Mutations in a minibinder against a DUF503 protein

The target was a DUF503 domain-containing protein from Bacillota.

Target sequence: MQIGVLEIRLHIPWAHSLKEKRMVVKSLLAKLRHVFNVSVAEVAEQDIHQLAVLGIACVTDSAVQADSILDHVLDFVDQNTEATVVGVQREIR

Starting minibinder sequence: KMKKAVFHVGDIRYSLWLMPNGIYLLFSPKGQFTFEFEELRAILEKYLSEEELEAVERAAEELQ

Computed backbone of the complex, before any changes:
Amino acid sequence: MQIGVLEIRLHIPWAHSLKEKRMVVKSLLAKLRHVFNVSVAEVAEQDIHQLAVLGIACVTDSAVQADSILDHVLDFVDQNTEATVVGVQREIR
Amino acid sequence: KMKKAVFHVGDIRYSLWLMPNGIYLLFSPKGQFTFEFEELRAILEKYLSEEELEAVERAAEELQ
Repeated sequence: MQIGVLEIRLHIPWAHSLKEKRMVVKSLLAKLRHVFNVSVAEVAEQDIHQLAVLGIACVTDSAVQADSILDHVLDFVDQNTEATVVGVQREIR
Repeated sequence: KMKKAVFHVGDIRYSLWLMPNGIYLLFSPKGQFTFEFEELRAILEKYLSEEELEAVERAAEELQ
């Protein structure tokens, strides 16, 4: 059993309130859940309107599959939001 | 927007990402590595073979 783990830090410079930030994050999480068979959530910086940290996890039977899923998720996030990726942490357990 | 290259050395898949701030992320079976272009060999030579290092350098040059 392999567990793919991905943490993506986003900068959202146009968000002027926590409400605006949460709308951006909620939309992106919904898109991720729709496209991928993964668990996703905002996992840090919930109280800072210009930052969001997304956590993603998947369960697979191979490191190759986990590696591919995490690459596609990261690419999807980068391409499907105007927010800027400013940090990535990734692990396959 | 990030730029990405995927490549293989033998049967091992690597992905190299370039963030807008000029920082590279290398994902490999041996872990995640973070570096600027000028740091590539200094950081990676302890972990990668010369063949792997050459592949990463080529991909990094292509993404610039």

The verdicts on binding rest on computed assessments of predicted structures, not on measurement.

The first mutant introduced M19I and Q32T into the starting design, which served as the template. The predicted effect was strongly negative. Binder M19 had only grazed target V85, V86 and G87, whereas binder Q32 had hydrogen-bonded to the target backbone at V88 and R90. Threonine may have been too short to keep those bonds, but the mutant could not be placed reliably, and neither mutation could be singled out.

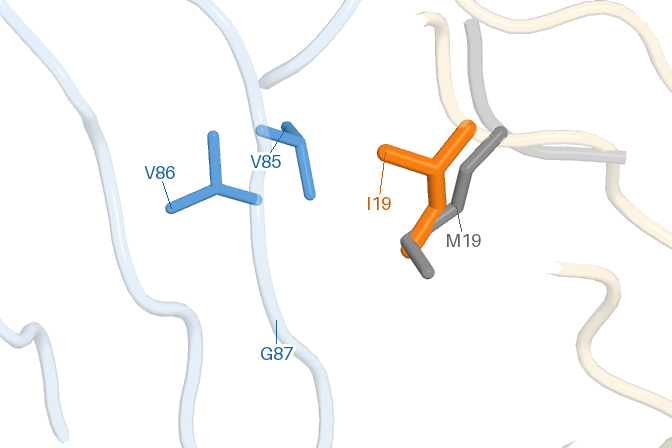
M19I beside target V85, V86 and G87, with the old side chain gray, the new one orange and target residues blue. The close-ups each come from a single predicted structure, whose polar contacts are dashed; the description keeps to bonds found in a majority of the models.

Pairing M2E with M19L had a strongly negative predicted effect. In the template, the loop residue M2 lay against target L74, D78 and V85. Glutamate would bring a negative charge to two hydrophobic residues and an aspartate, a plausible mismatch. No dependable complex emerged, however, and the leucine may have contributed.

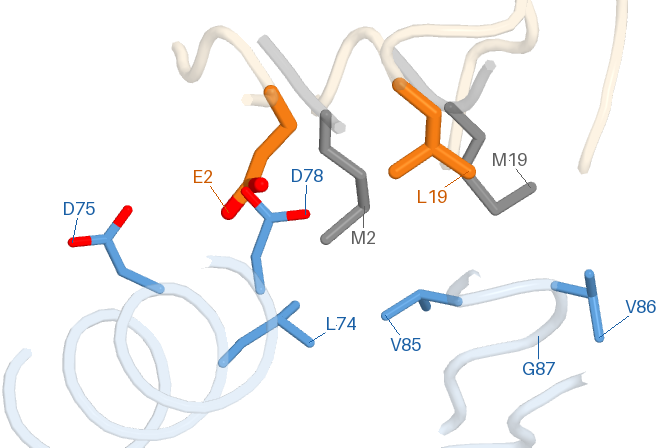
M2E and M19L with target L74, D75, D78 and V85 to G87.

For K1G alone, the predicted effect was strongly negative. Binder K1 had rested on target D78 and hydrogen-bonded to the backbone of D78 and T81, at the end of a helix. With glycine, the binding mode became uncertain, suggesting that the lysine helped fasten the binder's terminus.

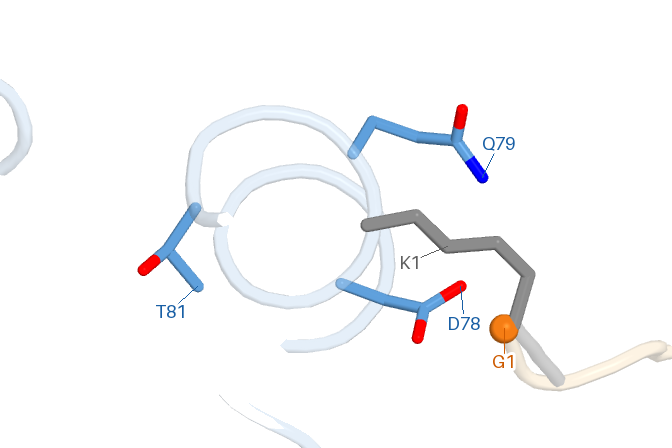
K1G near target D78, Q79 and T81.

The next mutant combined K1N and F27D, with a negative predicted effect. Binder F27 had covered target L74, V88 and R90, a largely nonpolar contact ill suited to aspartate. The binder now sat differently, with its D27 against target I48 and its N1 brushing target V86, G87 and V88. Either mutation could have prompted the move.

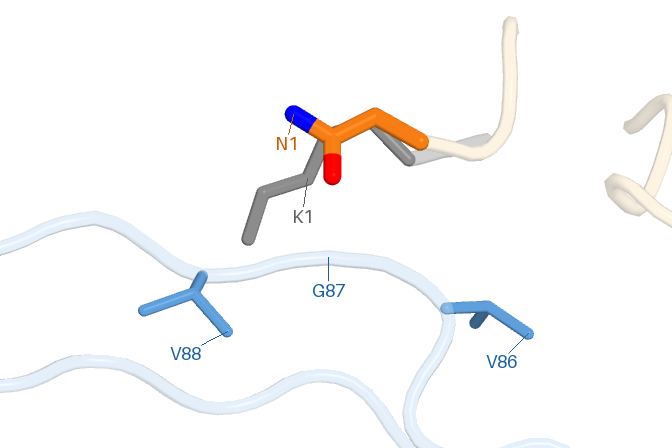
K1N near target V86, G87 and V88, with the old binder superimposed on the new pose.

M2F together with R13L gave a strongly negative predicted effect. In the template, R13 formed salt bridges with target D67 and D71, which leucine could not supply. Phenylalanine kept binder position 2 hydrophobic but was more rigid than methionine. Without a trustworthy model of the complex, their contributions remained unresolved.

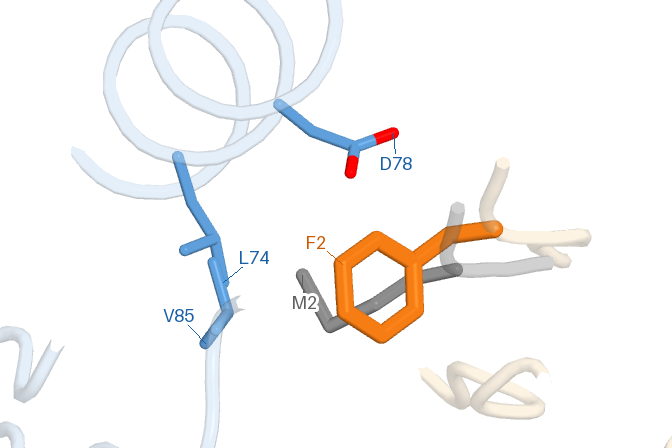
M2F beside target L74, D78 and V85.

The mutation H8F, in the binder's first strand, had a positive predicted effect. Neither side chain touched the target consistently, so direct contact did not explain the gain. Elsewhere, binder R13 traded its salt bridge to target D67 for packing against D67 and S68, and binder W17 gained a hydrogen bond to target D71. This mutant became the template.

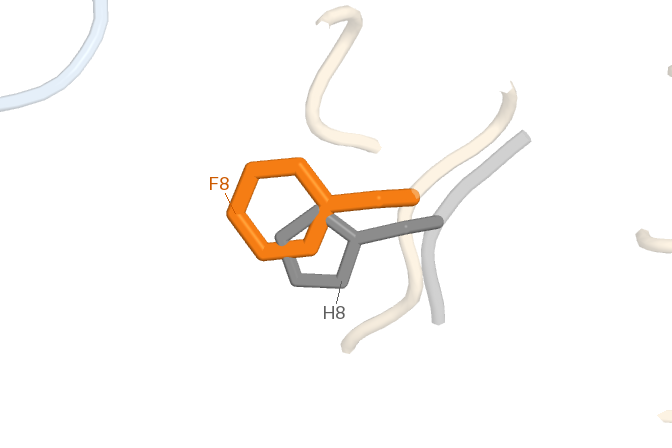
H8F, with no target residue close enough to be drawn.

When R13Y and M19W were added, the predicted effect was positive. The tyrosine lay along target V64, D67, S68 and D71 and hydrogen-bonded to D71, without arginine's like charge near target R90. Where methionine had made only glancing contact, the tryptophan rested on target V88 and hydrogen-bonded to the backbone of V85, as befits a broad ring bearing an NH donor. Binder F8 also reached target V64. Both mutations were carried into the template.

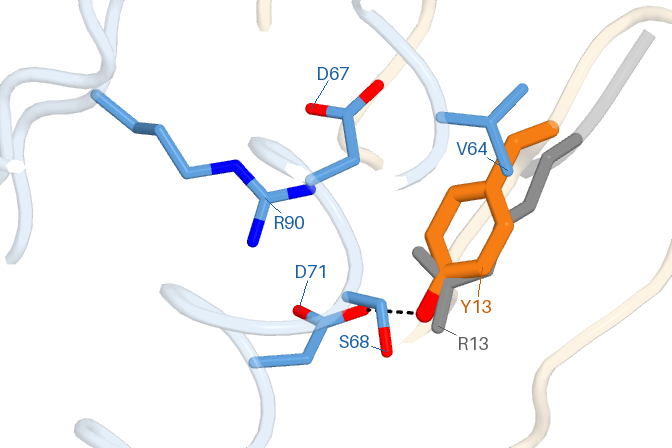
R13Y with target V64, D67, S68, D71 and R90.

Y13R combined with L25E produced a strongly negative predicted effect. The arginine formed salt bridges with target D67 and D71 but again approached R90. Binder L25 had sat against target V88, which the glutamate scarcely reached, and binder W17 and W19 lost their hydrogen bonds to the target. The added salt bridges apparently did not compensate.

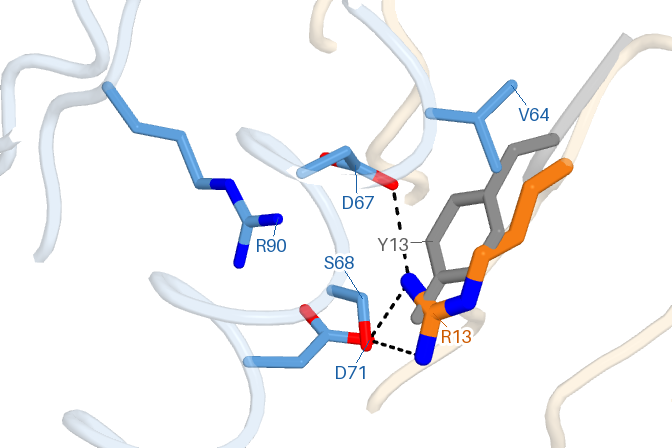
Y13R among target V64, D67, S68, D71 and R90.

Made alone, Y13R had a negative predicted effect. A salt bridge replaced the hydrogen bond to target D71, the like charge near target R90 returned, and binder positions 8 and 13 both lost contact with target V64. Tyrosine seemed the better fit here, although this reversion cost less than the preceding pair.

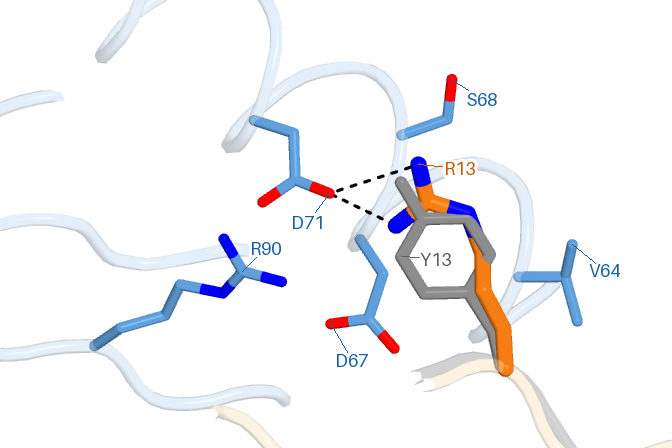
Y13R facing target V64, D67, S68, D71 and R90.

The predicted effect of L25E by itself was strongly negative. With the leucine that had covered target V88 replaced, the binder found no well-defined placement. The likely reason was the cost of burying a carboxylate against valine, which offers it no polar partner.

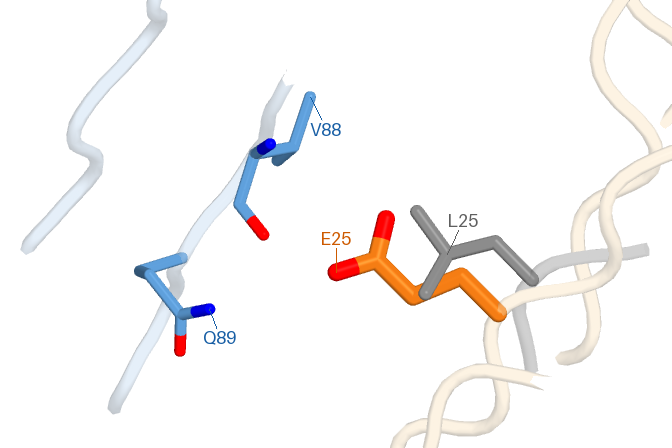
L25E beside target V88 and Q89.

Y13R was then paired with Y14F, and the predicted effect was positive. The arginine made much the same contacts as in the single mutant, including the salt bridge to target D71, while binder position 14 made no lasting target contact before or after. Because Y13R alone had been unfavorable, the gain pointed to Y14F, though the contacts did not reveal why. The template took on both mutations.

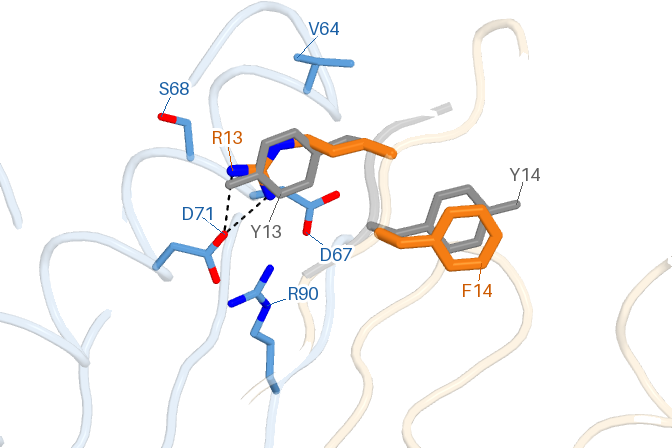
Y13R and Y14F with target V64, D67, S68, D71 and R90.

The charge reversal R13E had a strongly negative predicted effect. Binder R13 had leaned on target D67 and S68 and paired with D71, and the mutant yielded no convincing complex. Glutamate might have suited nearby target R90, but repulsion from the two aspartates probably dominated.

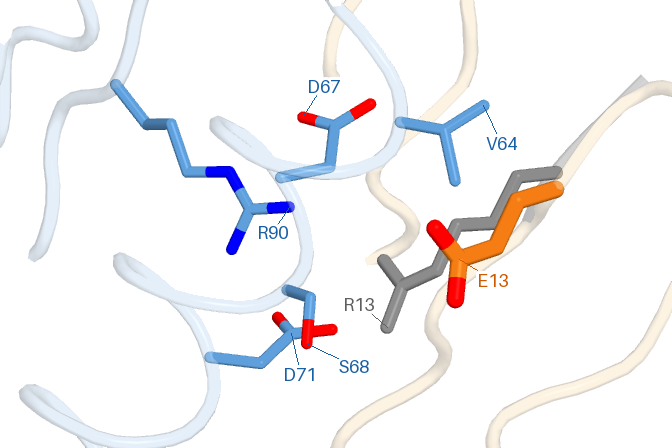
R13E superimposed on the earlier design's pose, near target V64, D67, S68, D71 and R90.

For W17K with W19L, the predicted effect was strongly negative. Binder W17 had spread across target D71, L74 and D75, and the lysine kept contact with L74 while forming salt bridges to both aspartates. The leucine, however, lacked tryptophan's hydrogen bond to target V85 and its packing against V88, and the binder shifted. Complementary charges seemed a poor exchange for the two large rings.

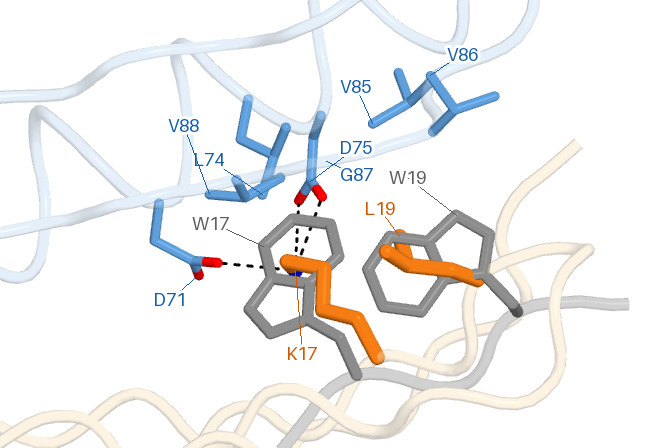
W17K and W19L with target D71, L74, D75 and V85 to V88.

F27V, in the binder's third strand, brought a strongly negative predicted effect. The phenyl ring had spanned L74 on the target's helix and V88 and R90 on its strand. Valine was hydrophobic too but presumably too short to bridge them, and the binder's position could no longer be established.

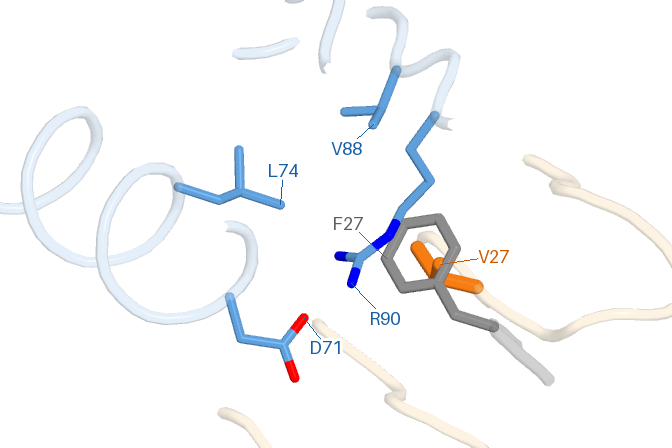
F27V near target D71, L74, V88 and R90.

A mutant carrying V6A and W19D showed a strongly negative predicted effect. Binder V6 had only skimmed target D71, whereas binder W19 had engaged target V85 and V88. Neither replacement kept a steady hold on the target. Losing the tryptophan was the more obvious cost, although the two mutations were not tested separately.

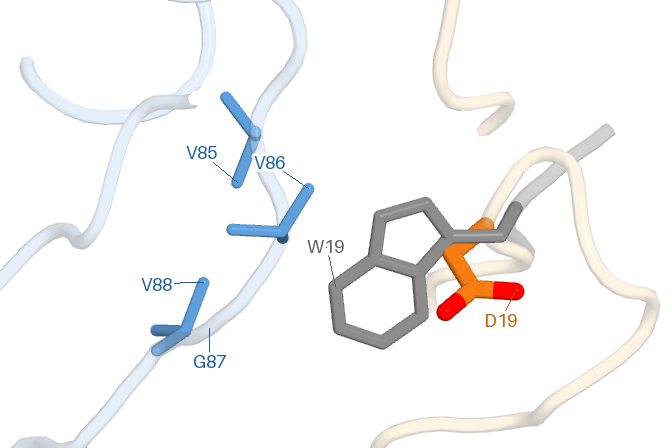
W19D beside target V85, V86, G87 and V88.

With R13T and W19L, the predicted effect was strongly negative. Threonine gave up arginine's contacts with the target helix, and leucine settled against target V86 instead of V85 and V88. Binder F27 also came away from target L74 and V88, and binder Q32 lost its hydrogen bond to target V88. New packing elsewhere, including binder P20 against target T84, apparently fell short of replacing these contacts.

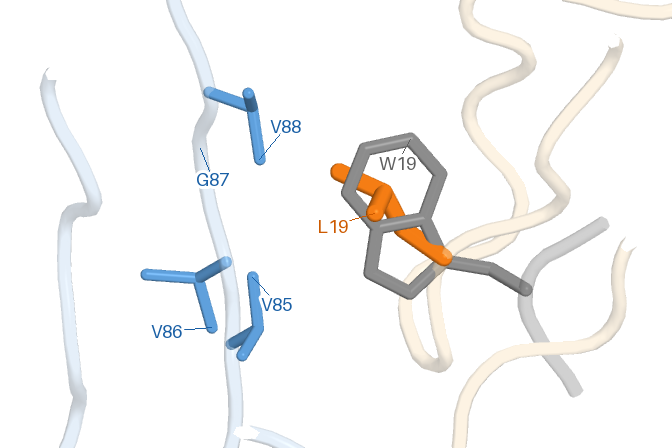
W19L alongside target V85, V86, G87 and V88.

Combining F8G and L25M had a negative predicted effect. Methionine met target V88 only lightly, where leucine had been well seated, and binder position 8 had no persistent target contact in either form. Binder R13 lost touch with target S68, as did binder F27 with target L74. Looser packing or a strand made more flexible by glycine could each have contributed.

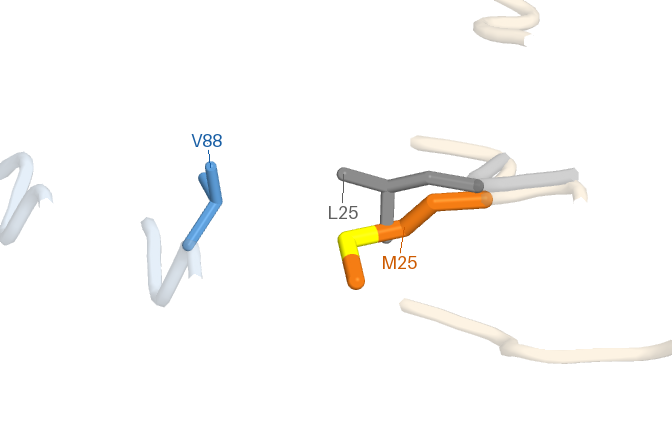
L25M next to target V88.

The best design overall was therefore the template carrying H8F, Y14F and M19W, with R13 restored. Relative to the start, the combined predicted effect was strongly positive, and the interface was modelled with confidence.

Final sequence: KMKKAVFFVGDIRFSLWLWPNGIYLLFSPKGQFTFEFEELRAILEKYLSEEELEAVERAAEELQ

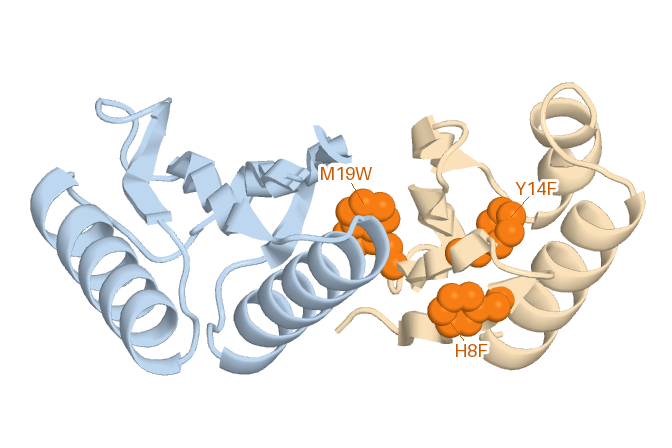
The whole final complex, with the target pale blue, the binder pale orange and side chains that differ from the start as orange spheres.

The predictions favored a binder that covered target L74 and V88 with large hydrophobic side chains: tryptophan at binder positions 17 and 19, leucine at 25 and phenylalanine at 27. Around this patch, binder K1, W19 and Q32 supplied hydrogen bonds to the target backbone. The target's acidic helix was met by cationic or polar groups, with binder K4 at target D75 and binder R13 and S15 at target D71. Tyrosine outperformed arginine at binder position 13 in the one direct comparison, but was never tried alongside F14. Phenylalanine was preferred at binder positions 8 and 14, probably for indirect reasons. The predictions argued against acidic residues at binder positions 13 and 25, a smaller side chain at 27 and removal of the lysine at 1. On the weaker evidence of paired mutations, they also disfavored acidic residues at binder positions 2, 19 and 27, and the loss of either interface tryptophan.